Client: A phenylalanine sits on a helix of my target, the ribonuclease P protein component, amid the site my 64-residue minibinder covers.

Target: MKKEHRIKRSDEFSRVFNEGFSVANRQFVIYVLPKEGQDFFRVGLSVSKKIGNAVTRNRVKRLIRTFFQEHEQAISGERDYVIIARKPAADMTYEQVKGSLWHVCKKAKIIQPKVRAHK

Starting binder: SMEELRKKLREFLTEAYKDLLEQFKSEEEKDRFINDLVESYMKRVRNGEMSPDEAIEAAKKKFQ

Computed backbone of the complex, before any changes:
């Protein structure tokens, strides 16, 4: 995932958490902060140490980043997103992560209806 | 009791976000992040939007 698409500063994270809206399913919480004039989206990740050791946490982060990279065209821009991975995500495969993130993104209404998936 | 709530929120949120906090460059940045989150919950309790116990449970629920 490109560096400009990652949230890095603490004030940017706190703004998303405090000013954004959130939607959740069993495995993930997604915070959404509208960002007028930002042509693209950015993603920040929060994976609690309670999910597992560093290997597990880094794996979960990588799977989430892969999802957003693969679906960049389908996911709405002009927004900052922060993903909290909840404990049930610890043991998921990528296919399970993808399905769950797709589901929570649809609930958050950030999937662009004009984008069509063709094989 | 409000100071007790603040202390409990700070302790929980610091542990819950420990991985994220390690990515910030300075202790001042870490403190500011945690304080911003804590004050958001404190404001809602002061405004009567939730009880102190409800604020703690709301924070914990995000990580369950």
């Amino acid at each position: 995932m490109k560096k400009e698409h990652r949230i890095k500063r603490s004030d940017e994270f706190s703004r998303v958490f405090n000013e954004g809206f959130s939607v959740a399913n069993r495995q993930f919480v997604i915070y959404v902060l509208p960002k007028e004039g930002q042509d693209f989206f950015r993603v920040g990740l929060s994976v609690s140490k309670k999910i597992g050791n560093a290997v597990t946490r880094n794996r979960v982060k990588r799977l989430i980043r892969t999802f957003f990279q693969e679906h960049e065209q389908a996911i709405s821009g002009e927004r900052d997103y922060v993903i909290i991975a909840r404990k049930p995500a610890a043991d998921m495969t990528y296919e399970q992560v993808k399905g769950s993130l797709w589901h929570v993104c649809k609930k958050a209404k950030i999937i662009q209806p004009k984008v069509r998936a063709h094989k | 009791s409000m100071e007790e709530l603040r202390k409990k929120l700070r302790e929980f949120l610091t542990e819950a976000y420990k991985d994220l906090l390690e990515q910030f460059k300075s202790e001042e940045e870490k403190d500011r992040f945690i304080n911003d989150l804590v004050e958001s919950y404190m404001k809602r309790v002061r405004n009567g939007e939730m009880s102190p116990d409800e604020a703690i449970e709301a924070a914990k629920k995000k990580f369950q």

Consultant: That is the target's Phe17, a helical turn from its Phe13, with its basic Lys49, Arg57 and Lys61 along another part of the site. All structures and outcomes here are computed, with no experimental test. Each candidate mutates the reference, the best binder so far.

Client: Is the interaction likely to be reinforced by tyrosine 17 to glutamine, lysine 18 to methionine, phenylalanine 24 to tyrosine and phenylalanine 33 to tyrosine?

Consultant: No, likely badly undermined, with no reliable placement. The binder's Phe24 and Phe33 both lie against target Phe13, where added hydroxyls may fit poorly, but no single mutation can be blamed.

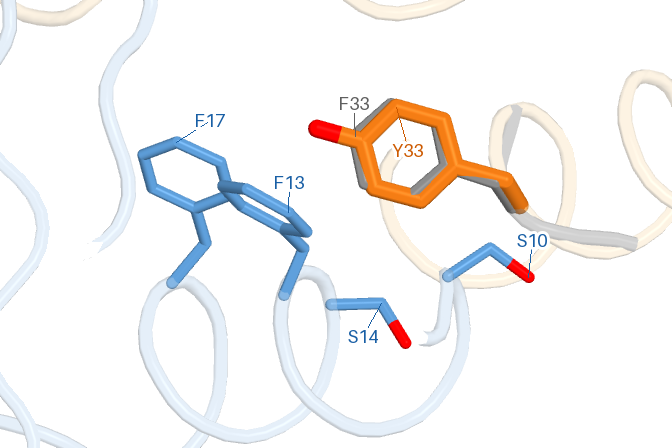
Phenylalanine 33 to tyrosine, old side chain gray and new orange, with target Ser10, Phe13, Ser14 and Phe17 in blue. Throughout, dashed lines are the polar contacts of just the one model drawn; the text counts only contacts that most of the models share.

Client: Does leucine 37 to phenylalanine bind less or more avidly?

Consultant: Far less avidly, by prediction. Leu37, on the binder's second helix, rests against target Phe17. The candidate has no trustworthy pose, suggesting too little room for a ring.

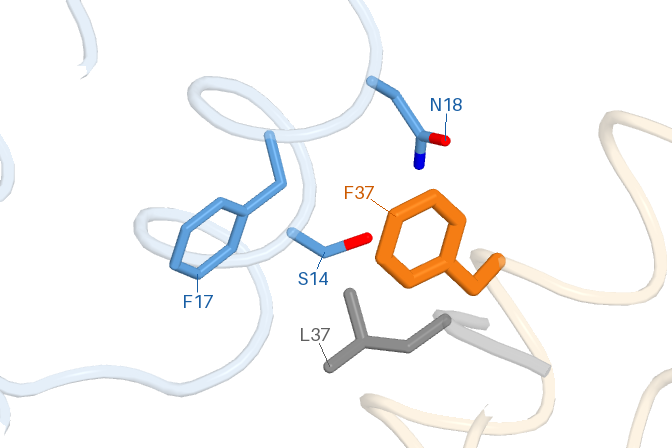
Leucine 37 to phenylalanine, with target Ser14, Phe17 and Asn18.

Client: Briefly: phenylalanine 12 to proline, aspartate 19 to serine, glutamate 22 to arginine, phenylalanine 24 to lysine, and binding?

Consultant: Predicted to impair it severely, leaving the pose uncertain. The binder gives up the acids that pair with target Arg57, Lys61 and Lys49, and proline may disrupt its first helix. Any of the mutations could contribute.

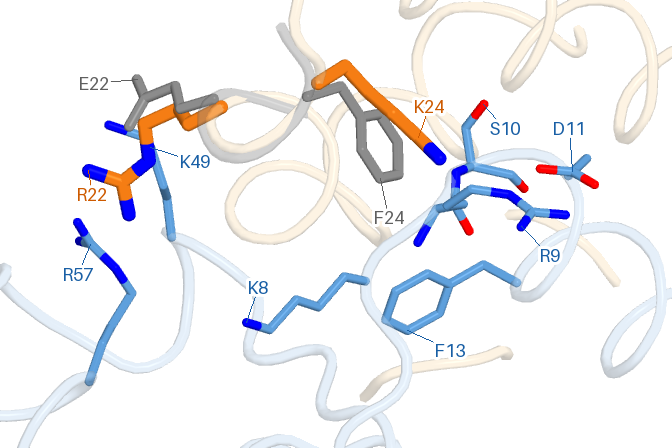
Phenylalanine 24 to lysine and glutamate 22 to arginine, laid onto the earlier pose, with target Ser10, Phe13, Lys49 and Arg57.

Client: Is phenylalanine 24 to methionine likely to reinforce the interaction?

Consultant: No, likely to undermine it. From the loop after the binder's first helix, Phe24 meets target Ser10 and Phe13. Methionine keeps only Ser10, so a flexible chain seems a poor substitute for the ring.

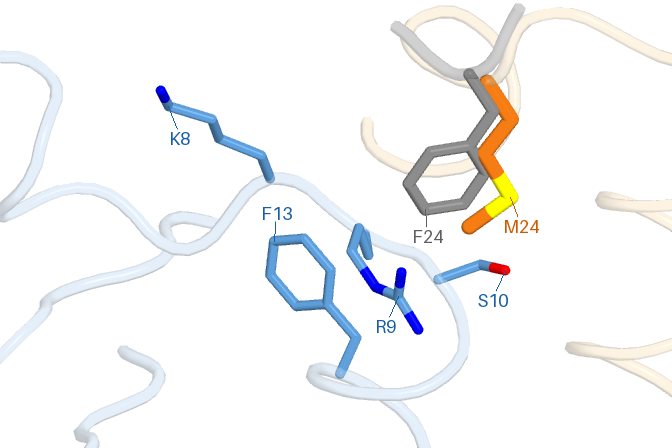
Phenylalanine 24 to methionine, with target Ser10 and Phe13.

Client: How avidly does tyrosine 17 to methionine bind?

Consultant: More avidly, the prediction says, and it becomes the reference. On the binder's first helix, Tyr17 touches target Phe17 and Ser46. Methionine keeps only Phe17, which the binder's Phe63 now reaches too. A slimmer side chain may let its neighbours settle around that ring.

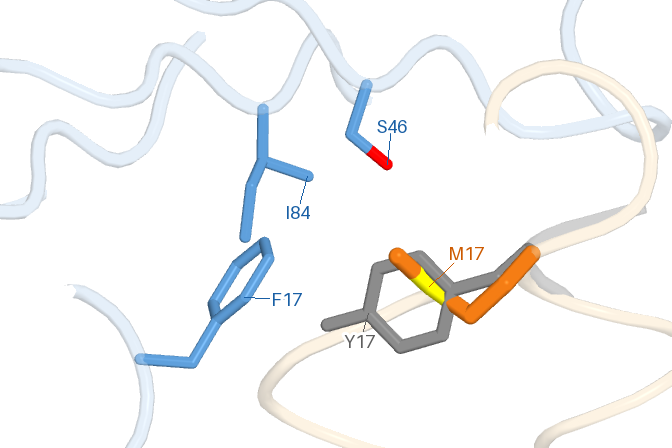
Tyrosine 17 to methionine, with target Phe17, Ser46 and Ile84.

Client: Serine 51 to threonine, and binding?

Consultant: No appreciable effect is predicted, so the reference stands. Neither side chain makes lasting contact with the target from this binder loop.

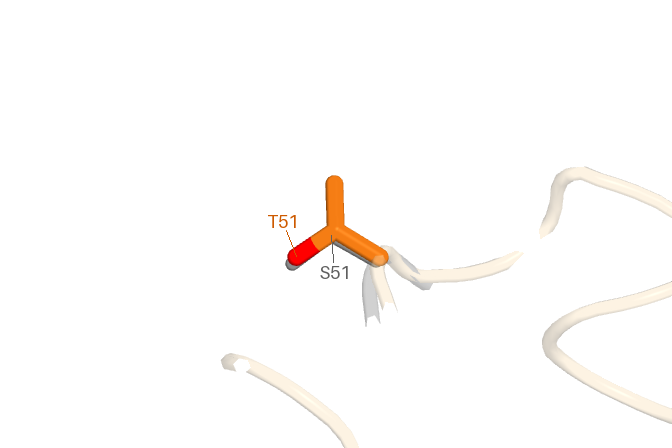
Serine 51 to threonine, the old binder laid onto the new pose, with no target residue near enough to draw.

Client: Are phenylalanine 24 to glutamine, glutamate 29 to proline, aspartate 36 to glutamate and phenylalanine 63 to leucine likely to strengthen the interaction?

Consultant: No, likely to weaken it greatly, and no dependable pose emerges. The binder loses two rings and the side chain that hydrogen-bonds to target Ser10, while its acid facing target Ser14 lengthens. These effects cannot be separated.

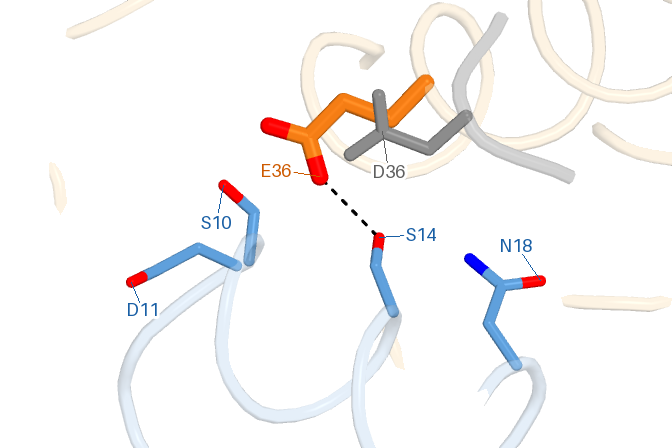
Aspartate 36 to glutamate, with target Ser10, Ser14 and Asn18.

Client: Is lysine 62 to arginine more or less avid?

Consultant: About equally avid in the model, and not retained. On the binder's third helix, Lys62 leans on target Tyr31, whereas arginine hydrogen-bonds to target Ser22. Lost contacts with target Ser10 and Ser14 may offset that gain.

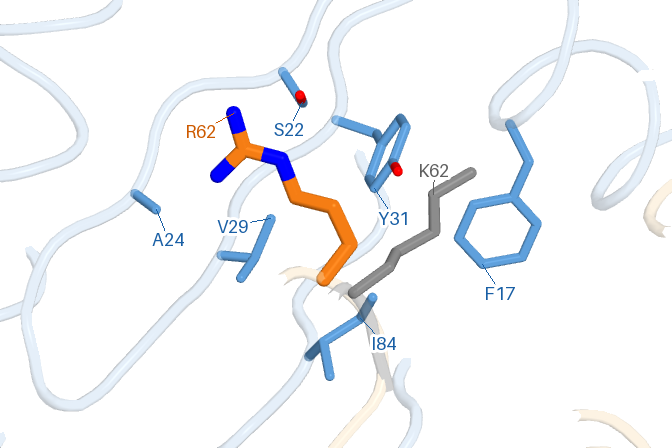
Lysine 62 to arginine, with target Ser22, Val29 and Tyr31.

Client: In short, phenylalanine 24 to leucine?

Consultant: A large predicted impairment. Leucine still touches target Ser10 and Phe13 and adds Arg9, though the binder's second helix loses contacts with target Ser14 and Asn18. The contacts hardly explain so large a drop; the flat ring itself may matter.

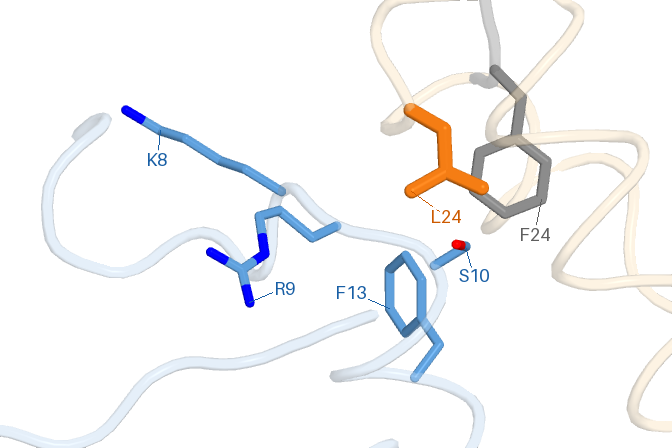
Phenylalanine 24 to leucine, with target Arg9, Ser10 and Phe13.

Client: Is glutamate 29 to leucine likely to reinforce binding?

Consultant: No, likely to undermine it. The binder's Glu29 hydrogen-bonds to both the side chain and backbone of target Ser10, which leucine only grazes. Contacts with target Ser14 and Asn18 also go, so the acid probably anchors the binder's second helix.

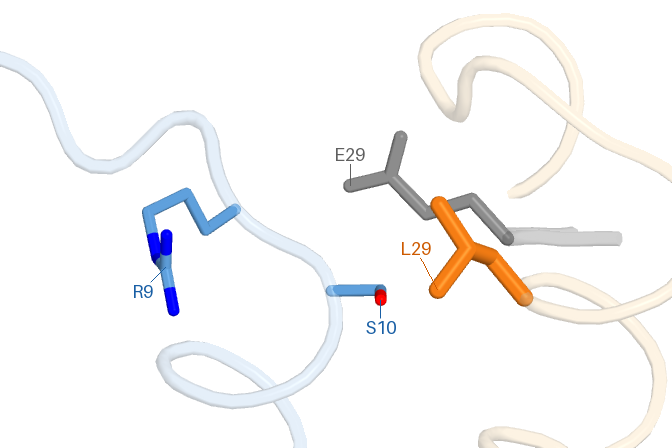
Glutamate 29 to leucine, with target Arg9 and Ser10.

Client: How avid is a candidate with methionine 17 to tyrosine, leucine 20 to tryptophan, glutamate 29 to histidine and glutamine 64 to aspartate?

Consultant: Much less avid, as computed, and it cannot be placed reliably. Two bulky rings may crowd target Phe17, and the acid facing target Ser10 is gone, though neither explanation is isolated.

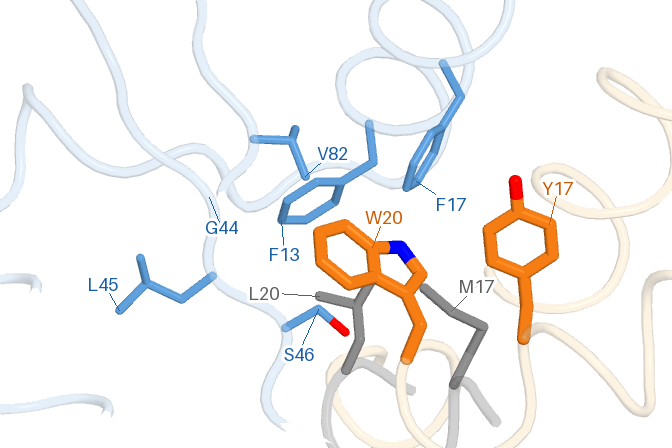
Leucine 20 to tryptophan and methionine 17 to tyrosine, with target Phe13, Phe17 and Ser46.

Client: Phenylalanine 24 to glutamine alone, and binding?

Consultant: Predicted to impair it sharply. Glutamine gains a hydrogen bond to the backbone of target Ser10 but leaves target Phe13. That polar bond apparently cannot replace ring meeting ring.

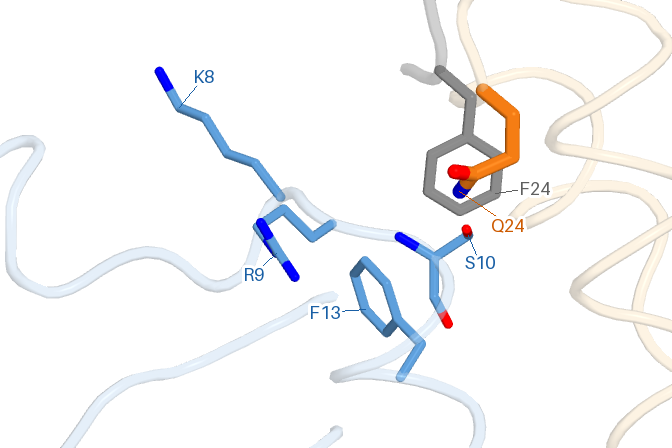
Phenylalanine 24 to glutamine, with target Ser10 and Phe13.

Client: Is reinforcement likely from glutamate 15 to aspartate, aspartate 19 to serine, leucine 20 to tryptophan and serine 40 to glycine?

Consultant: No, a large loss is likely. Tryptophan reaches beyond target Phe13 and Phe17 to Leu45 and Val82, but the binder's Ser19 forfeits the salt bridges to target Arg57 and Lys61, and its Gly40 scarcely meets target Asn18. Broader contact does not rescue this combination.

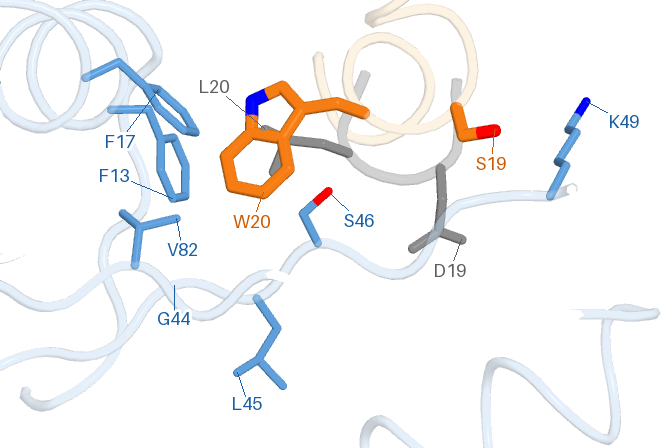
Leucine 20 to tryptophan and aspartate 19 to serine, with target Phe13, Phe17, Leu45, Lys49 and Val82.

Client: With lysine 18 to alanine, leucine 21 to methionine, serine 51 to threonine and lysine 61 to alanine, is binding less or more avid?

Consultant: More avid, by prediction, and all four enter the reference. None of the old residues holds the target steadily. Now the binder's Ala18 nestles against target Lys49 and its Ala61 brushes target Val29 and Arg86, although its Asp36 loses hydrogen bonds. Removing lysines may ease repulsion from a basic surface, but the credit belongs to the set.

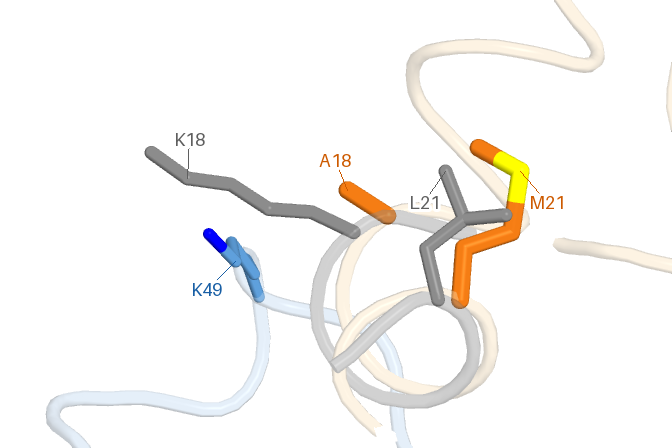
Lysine 18 to alanine and leucine 21 to methionine, with target Lys49.

Client: Briefly: aspartate 19 to serine, leucine 20 to phenylalanine, phenylalanine 33 to tryptophan and phenylalanine 63 to tryptophan?

Consultant: Severe impairment is predicted, with no convincing pose. Three binder side chains around target Phe17 grow, and Asp19's salt bridges become impossible. Crowding and lost attraction are both plausible.

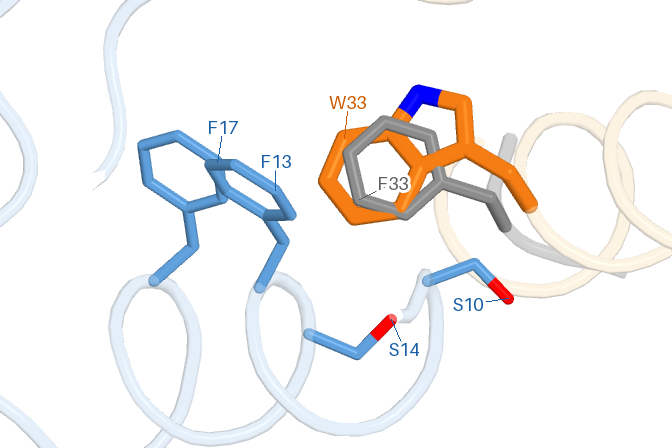
Phenylalanine 33 to tryptophan, with target Ser10, Phe13, Ser14 and Phe17.

Client: Is the interaction likely to be reinforced by glutamate 15 to glutamine?

Consultant: No, likely left as is, and the reference stays. Either residue on the binder's first helix only skims target Lys50, so this charge seems dispensable.

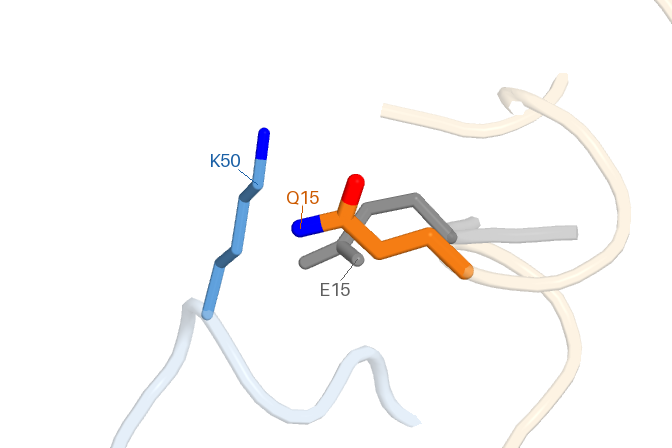
Glutamate 15 to glutamine, with target Lys50.

Client: Do leucine 20 to phenylalanine, phenylalanine 24 to aspartate, aspartate 36 to glutamine and phenylalanine 63 to asparagine make it less or more avid?

Consultant: Far less avid in the model, with its placement unresolved. Polar groups replace the binder rings that cover target Phe13 and Ile84, a plausible cost, though the other mutations may share the blame.

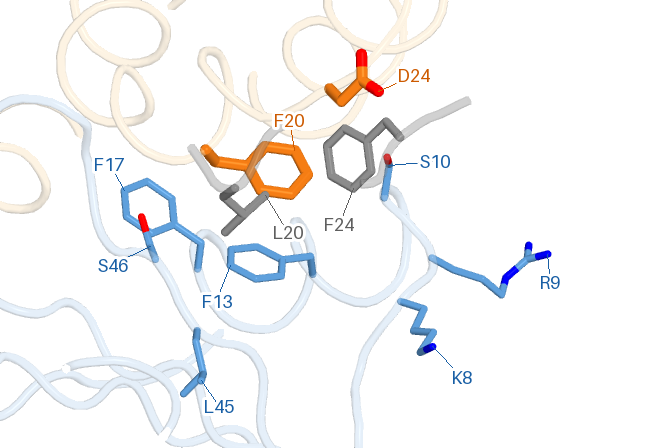
Leucine 20 to phenylalanine and phenylalanine 24 to aspartate, with target Ser10, Phe13, Phe17 and Ser46.

Client: Leucine 20 to valine, and binding?

Consultant: Predicted to impair it. The binder's Leu20 spans target Phe13, Phe17 and Ser46, and valine appears too short to reach Phe17. Next door, the binder's Asp19 gains a hydrogen bond to target Val47's backbone but loses its salt bridge to target Arg57.

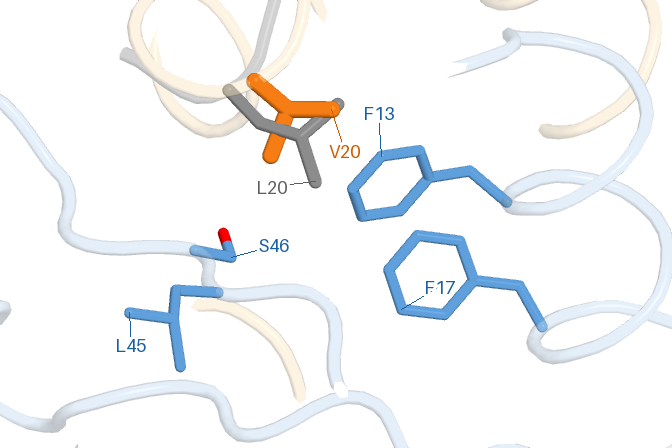
Leucine 20 to valine, with target Phe13, Phe17 and Ser46.

Client: Is lysine 62 to proline likely to reinforce the interaction?

Consultant: Yes, likely greatly reinforced, and it becomes the reference. Proline gives up lysine's hydrogen bond to target Ser22, but lies against target Val29 as well as Tyr31, while its backbone bonds to target Arg86. The binder's Asp36 regains target Ser14. A compact, uncharged ring probably suits these strand residues, and so near the chain's end there is little helix to disrupt.

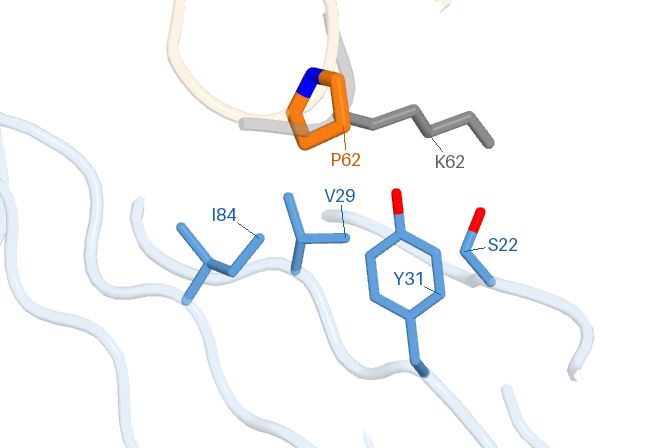
Lysine 62 to proline, with target Ser22, Val29, Tyr31 and Ile84.

Client: Which design is best overall?

Consultant: That one, predicted to bind far better than the start, with a confidently modelled interface. It carries Met17, Ala18, Met21, Thr51, Ala61 and Pro62.

Final binder: SMEELRKKLREFLTEAMADLMEQFKSEEEKDRFINDLVESYMKRVRNGEMTPDEAIEAAKAPFQ

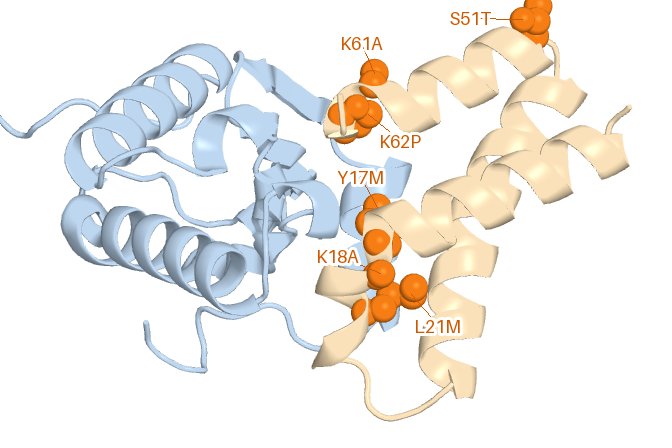
The final complex, target pale blue and binder pale orange, with side chains that differ from the start as orange spheres.

Client: What does this target want from a binder?

Consultant: The predictions favor closely fitted hydrophobic side chains around target Phe13 and Phe17: the binder's Met17, Leu20, Phe24, Phe33 and Leu37. At the binder's tail, they favor Pro62 against target Val29 and Tyr31, with Phe63 on target Ile84.

Acids border that core. Binder Glu29 and Asp36 hydrogen-bond to target Ser10 and Ser14, while binder Asp19 and Glu22 pair with target Arg57, Lys61 and Lys49. Of these, only Glu29 is changed on its own, so the case for the others is weaker.

The predictions argue against replacing the binder's Phe24, shortening its Leu20, enlarging its Leu37 or making its position 29 hydrophobic, and, more tentatively, against lysines near the target's basic residues.